Interviewer: The target is a SlyX family protein from Gammaproteobacteria: MTDRDRITELEIRITHLEDHVDQLTRSLLALERDRQAMQREIETLRDQLRAQASQGAPLRPEEDIPPHY

The starting design is a 93-residue minibinder: LFRRLEALQQAAEQYIKSNDPKAIPSLKIIAIWIKLKITVLRLRLALLERLDDDDDDDDDIEDRIDKTREAIKRAKKTIKKIKEKIEELAAQQ

Here is the predicted structure of the unmutated complex.
Amino acid sequence: MTDRDRITELEIRITHLEDHVDQLTRSLLALERDRQAMQREIETLRDQLRAQASQGAPLRPEEDIPPHY
Amino acid sequence: LFRRLEALQQAAEQYIKSNDPKAIPSLKIIAIWIKLKITVLRLRLALLERLDDDDDDDDDIEDRIDKTREAIKRAKKTIKKIKEKIEELAAQQ
Repeated sequence: MTDRDRITELEIRITHLEDHVDQLTRSLLALERDRQAMQREIETLRDQLRAQASQGAPLRPEEDIPPHY
Repeated sequence: LFRRLEALQQAAEQYIKSNDPKAIPSLKIIAIWIKLKITVLRLRLALLERLDDDDDDDDDIEDRIDKTREAIKRAKKTIKKIKEKIEELAAQQ
């Protein structure tokens, strides 16, 4: 096997490795976008709960009295 | 490809600017991934340097070497920024 043949083989292997790492990188970035979107939804819900806590908990009568809301 | 490395760097910069301790796990993952990209870039660089030794005036190979070295340098700088920000955010908790 010549030195030129060995360099060509390494080029092929490095190219495949680069491609695989690139595909994994695209998947990582997509997951991170999804995680960010879910985190924003969680923060919205937490802000809503904090607003409810600042207004005081509405009294919810048991069973016989329907809520005003 | 250097483009996807830039996307990792841009994601890191967004988390760094947010100044949010909840970004620490994301920053750690991005740093690990940038280190993986550096390893692959170093393999490419070693191959390019071997090719440059065999050829006297291939401007394309020399340009690729320069761009690969710069990409590694920028990536290392990003990792340093990430580490510093993680320590800063952790100290605030």

Where do they meet?

Designer: Along a helical stretch of the target, where hydrophobic I7, I14, L17, V21, L24, L28 and L29 lie among polar residues such as E11, E18, T25 and E32. The binder's second helix runs along it, with the first alongside near target T25. Every structure and binding effect here is computed; none is measured.

Interviewer: Does W33V+K37N make the binder bind better?

Designer: Yes, predicted binding goes up, and this becomes the working design. In helix 2, W33 lies against target L24, T25 and L28 and hydrogen-bonds to T25, while K37 only grazes the target. V33 keeps the packing on T25 and L28, and N37 takes over the hydrogen bond and rests on target V21. The smaller pair may seat better, though neither change can be credited alone.

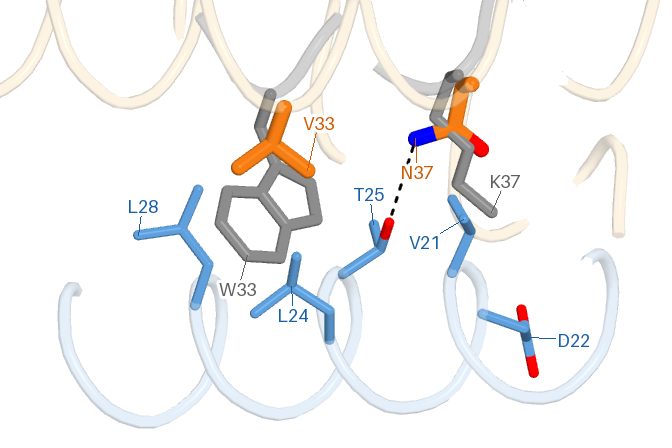
W33V+K37N near target V21, D22, L24, T25 and L28, with old side chains gray, new ones orange and target residues blue. Throughout, dashed lines are the polar contacts of just the one model drawn; the discussion ignores those that don't recur across predictions.

Interviewer: What is the expected outcome of I79V?

Designer: Likely comparable to the working design, which stays. Position 79 is in helix 3, and neither side chain touches the target steadily.

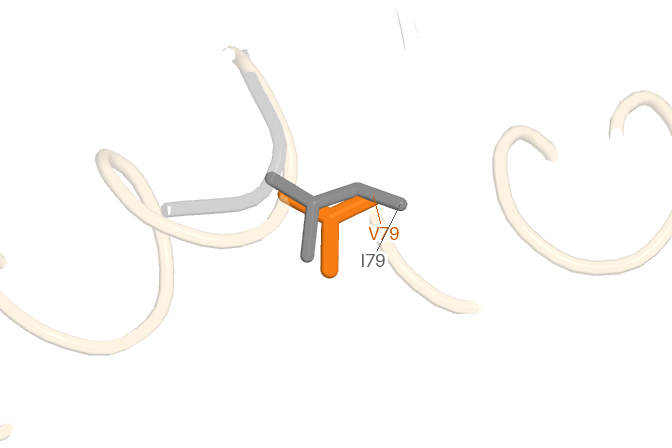
I79V, with no target residue close enough to draw.

Interviewer: How would you describe the impact of Y15T+R44I?

Designer: Strongly negative, by prediction. Binder Y15, in helix 1, hydrogen-bonds to target E32, R35 and Q36. Binder R44, in helix 2, forms salt bridges with target E11 and E18, hydrogen-bonds to T15 and lies across I14. The variant cannot be placed reliably on the target. Threonine is much shorter and isoleucine uncharged, so both polar networks probably fail.

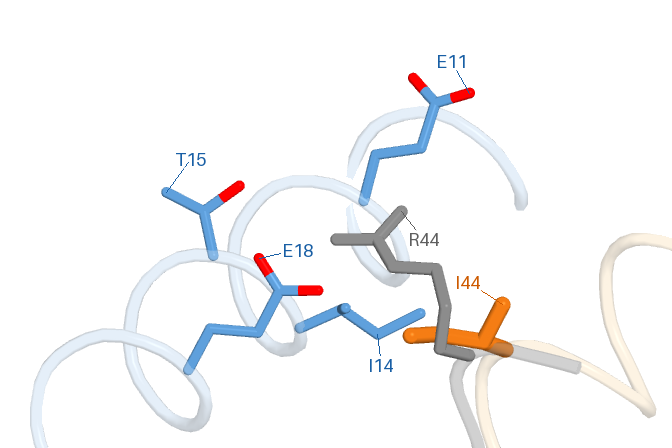
R44I near target E11, I14, T15 and E18.

Interviewer: True or false: L47I binds less tightly than the working design.

Designer: True, it is predicted to bind less tightly. Both side chains sit against target E11 and I14 from helix 2, but binder R44 loses its packing on I14. Isoleucine branches next to the backbone, which may disturb that neighbour.

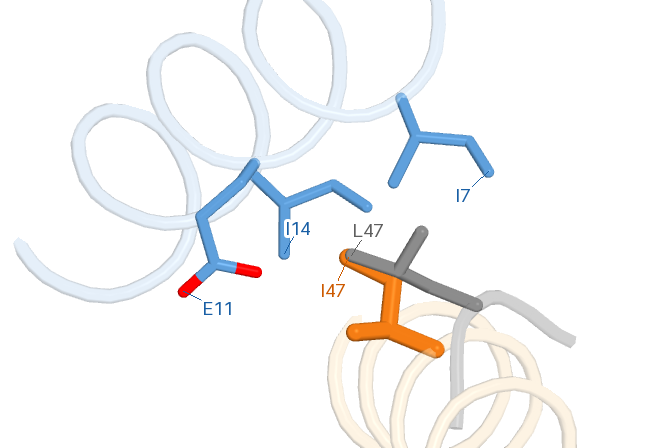
L47I near target I7, E11 and I14.

Interviewer: Is R4A a favourable change?

Designer: Yes, the prediction is favourable, and it joins the working design. In helix 1, R4 forms a salt bridge with target D22 but also sits near the positive target R26. Alanine gives up the bridge and still touches target T25 and R26, while binder A7 gains contact with target L29. Relief from charge repulsion plausibly outweighs the lost bridge.

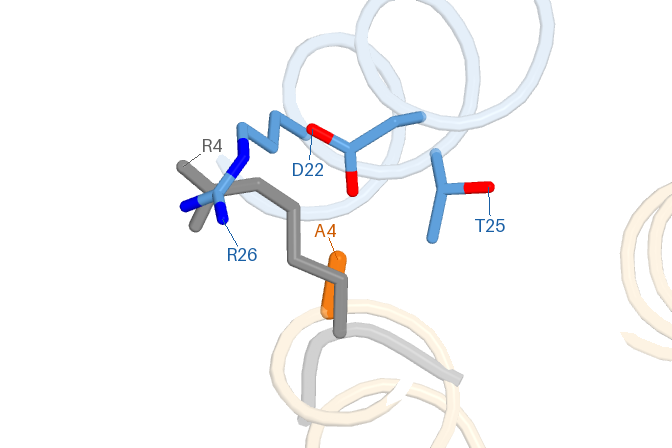
R4A near target D22, T25 and R26.

Interviewer: Does L1I+V33I improve binding?

Designer: No, modelled binding is worse. At the binder's N-terminus, L1 touches target E18 and D22, whereas I1 reaches only E18. I33 keeps valine's partners, target T25 and L28, and binder R50 comes off target I7. Either change could be responsible.

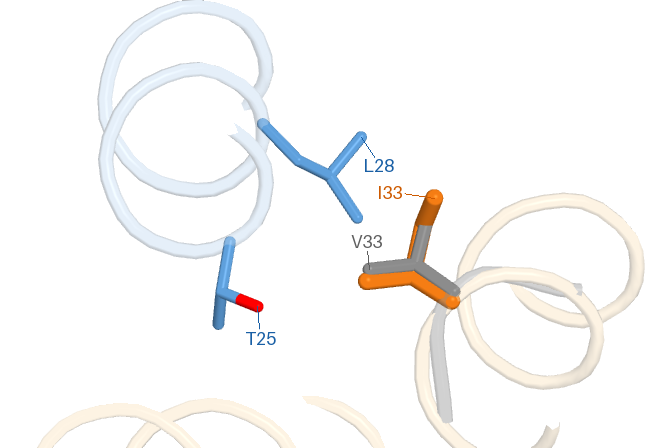
V33I near target T25 and L28.

Interviewer: What do you expect from V40L?

Designer: Likely impaired binding. Both residues meet target L17, E18 and V21 from the middle of helix 2. With leucine, however, binder A7, N37 and L43 lose their packing on target L29, V21 and I14, respectively. The longer side chain may prop the helices apart.

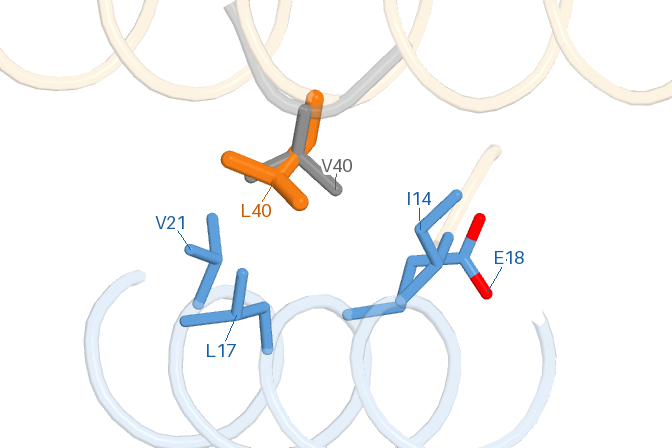
V40L near target I14, L17, E18 and V21.

Interviewer: What impact does S26N+R44K have?

Designer: Very negative, most likely. In helix 2, N26 loses serine's hydrogen bond to target E32. K44 keeps the salt bridge to target E18 but drops E11, I14 and T15, and binder Y15 loses its bond to target Q36. Lysine lacks arginine's broad, forked head for engaging several partners, a plausible cause that this pair cannot isolate.

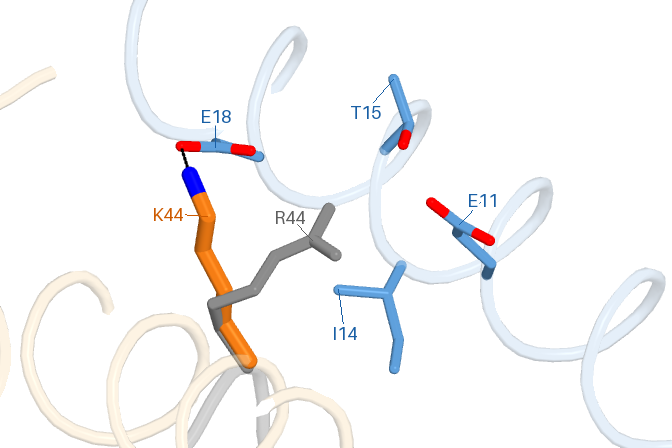
R44K near target E11, I14, T15 and E18.

Interviewer: True or false: L36M+L43V weakens binding.

Designer: True, according to the prediction. Both are in helix 2. M36 settles on target L24, which leucine only brushes, and V43 still meets target I14, but binder R50 leaves target I7. Valine may cover I14 less well, though methionine could share the blame.

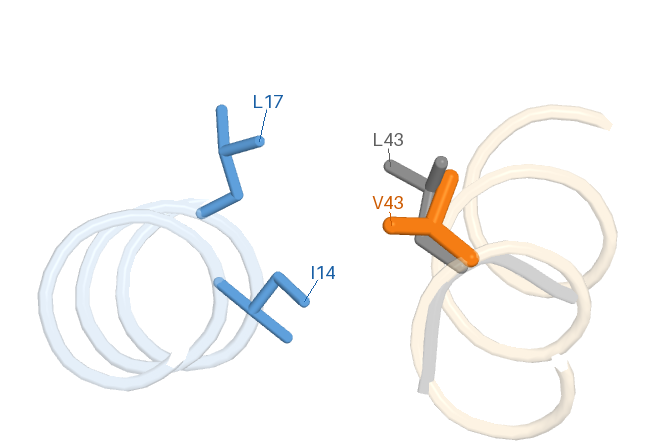
L43V near target I14 and L17.

Interviewer: Would L5M+R50A be favourable?

Designer: No, it is computed to be unfavourable. In helix 1, L5 skims target T25 and M5 makes no lasting contact. In helix 2, A50 is too short to replace arginine against target I7. Binder L1, A4 and L8 also lose packing, so the cost may come from either end of the interface.

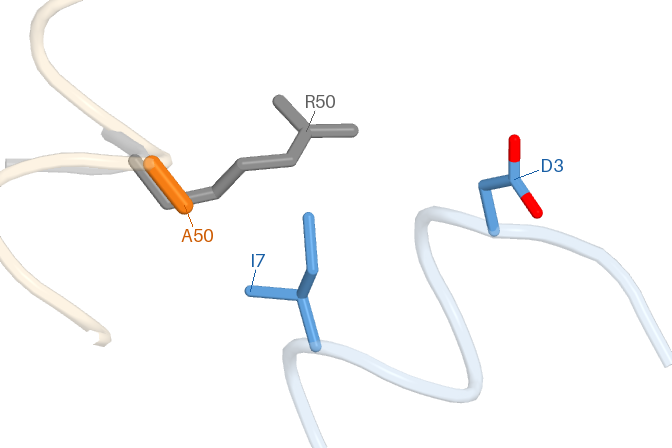
R50A near target D3 and I7.

Interviewer: Does V33F bind better?

Designer: No, predicted binding stays about the same, so valine remains. Phenylalanine adds target L24 to T25 and L28, but binder A4, A7 and L8 lose contact with target R26, L29 and L28, respectively. The ring seems to gain about as much as it displaces.

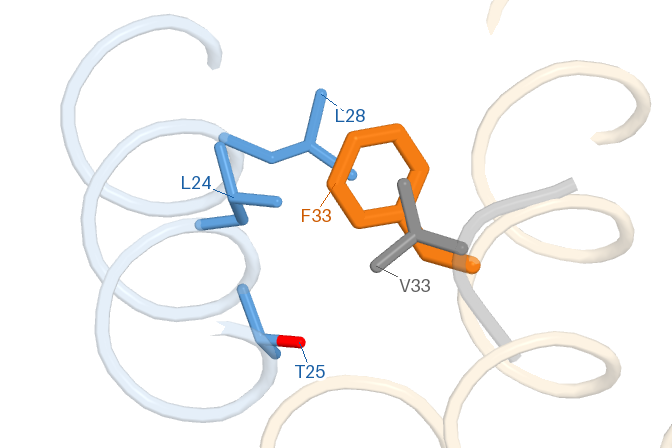
V33F near target L24, T25 and L28.

Interviewer: What is the expected result of A4V+L8E?

Designer: Likely much impaired. In helix 1, L8 nestles against target T25, L28 and L29, while E8 keeps only T25. V4 loses target R26, and binder Y15 loses its bond to target E32. A charge facing the target's leucines is probably costly, though valine may contribute.

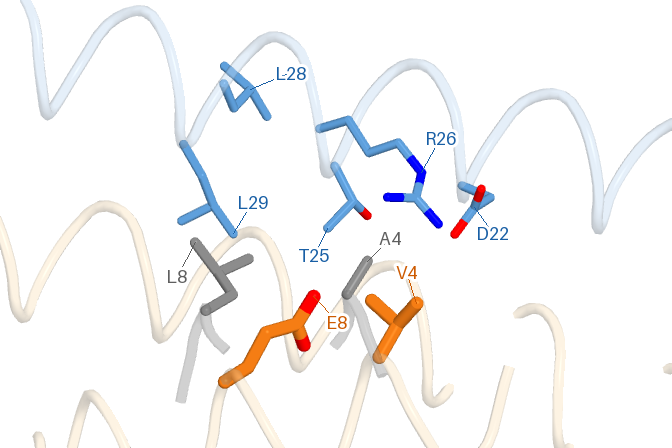
A4V+L8E near target D22, T25, R26, L28 and L29.

Interviewer: How would you describe the effect of S26T?

Designer: Negligible, most likely, and serine stays. Threonine loses the hydrogen bond to target E32, while binder Y15 gains packing there. That bond looks dispensable, which suggests R44K matters more in S26N+R44K, although asparagine may behave differently from threonine.

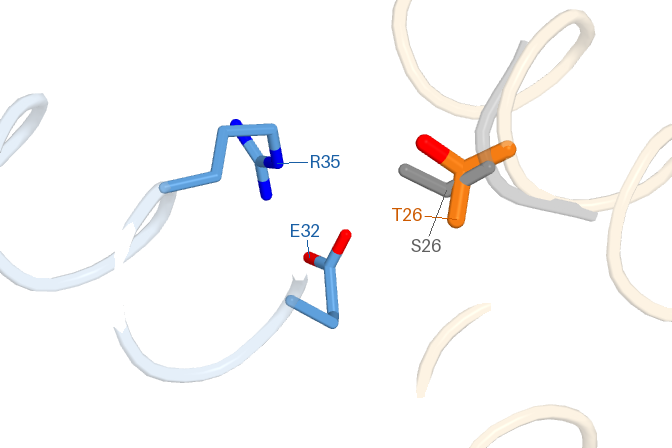
S26T near target E32 and R35.

Interviewer: True or false: L36I+K67A binds less tightly.

Designer: False; modelled binding is roughly equal, and the pair is not kept. I36 firms up leucine's marginal contact with target V21, and binder V33 reaches target L24, without evident benefit. Position 67, in helix 3, stays clear of the target.

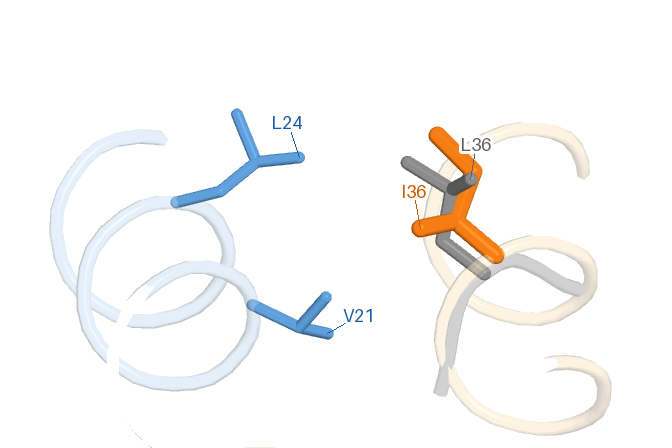
L36I near target V21 and L24.

Interviewer: Is N37L favourable?

Designer: It is predicted to be neutral, so asparagine stays. Leucine keeps target V21 but cannot hydrogen-bond to T25. Binder L1 and V33 gain hydrophobic contacts, while A4 and A7 lose some packing. The trade appears even, so this hydrogen bond seems replaceable too.

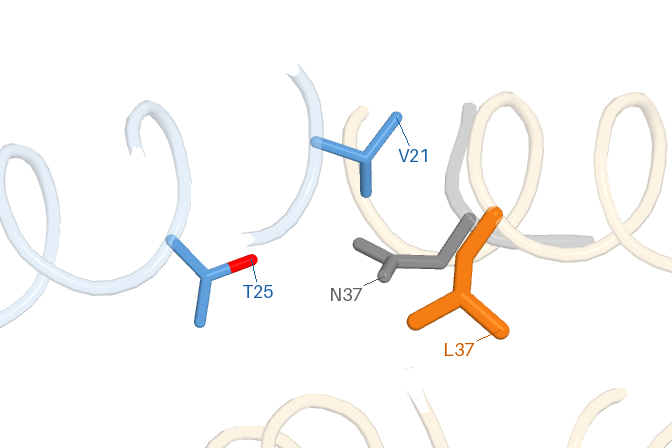
N37L near target V21 and T25.

Interviewer: Does V33I+L43V raise binding?

Designer: No, predicted binding is far worse. I33 still meets target T25 and L28, and V43 still meets I14. Binder L1 loses target E18 and Y15 loses its bond to target Q36, but these contacts hardly explain so large a drop. Each change also appears in an earlier pair predicted to bind worse, never alone.

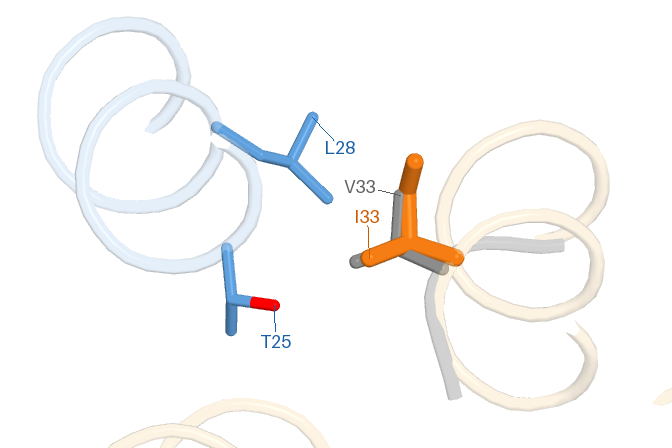
V33I near target T25 and L28.

Interviewer: What outcome do you expect for L43I?

Designer: Likely impaired. Isoleucine still touches target I14, yet binder R50 loses target I7, as it does with L36M+L43V. Isoleucine and valine both branch beside the backbone, so this position may prefer leucine's shape.

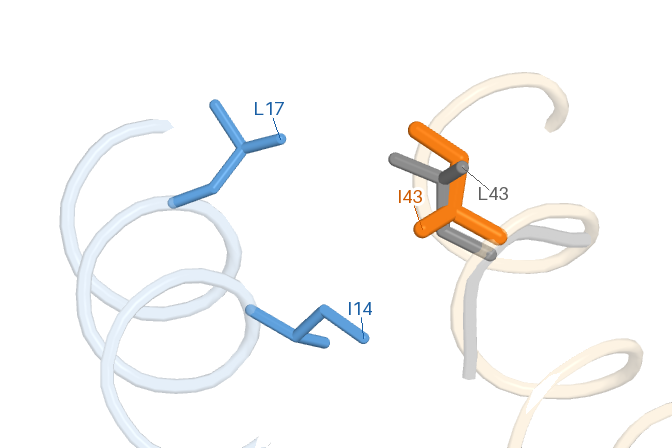
L43I near target I14 and L17.

Interviewer: What is the impact of L8Y?

Designer: Strongly negative, most likely. Tyrosine keeps target T25 and L29 but loses L28, and binder L1 and A4 shed contacts. New ones elsewhere, including a salt bridge from binder K22 to target E43, do not compensate. Taken with A4V+L8E, this suggests the spot needs a nonpolar side chain of leucine's size.

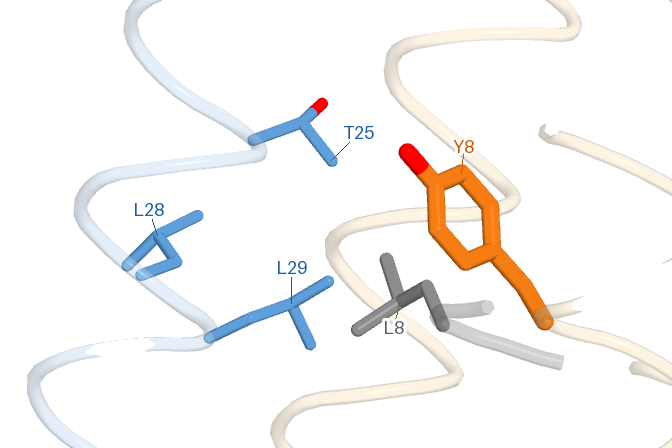
L8Y near target T25, L28 and L29.

Interviewer: Which design is best overall?

Designer: The one carrying R4A+W33V+K37N. It has a confidently modelled interface and is predicted to bind far better than the start: LFRALEALQQAAEQYIKSNDPKAIPSLKIIAIVIKLNITVLRLRLALLERLDDDDDDDDDIEDRIDKTREAIKRAKKTIKKIKEKIEELAAQQ

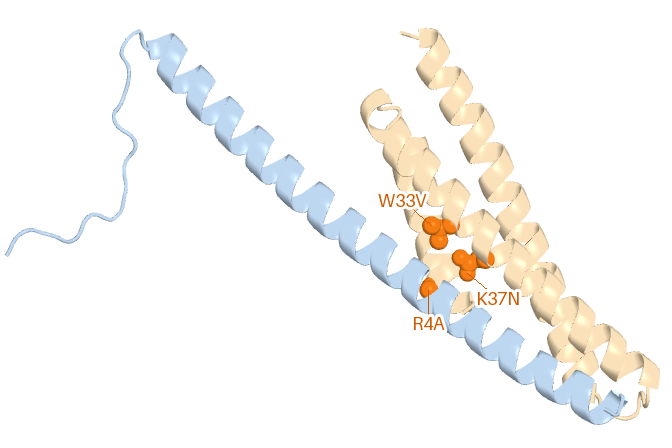
The final complex, with the target pale blue, the binder pale orange and side chains that differ from the start as orange spheres.

Interviewer: What does this target want from a binder?

Designer: The predictions favor a closely fitted hydrophobic strip: binder L8 against target L28 and L29, V40 against target L17 and V21, and L43 and L47 around target I14. They favor keeping binder R44 between target E11 and E18, Y15 against target E32, R35 and Q36, and R50 on target I7, though those three are only changed in pairs. At binder position 4, alanine is preferred to a positive charge facing target R26.

There is latitude at binder 26 for serine or threonine, at 33 for valine or phenylalanine, at 36 for leucine or isoleucine, and at 37 for asparagine or leucine. The predictions argue against charge or an aromatic ring at 8, extra length at 40, branching near the backbone at 43 and 47, and possibly isoleucine at 33. Along this helix, being hydrophobic is not enough; the side chain's shape appears to matter as well.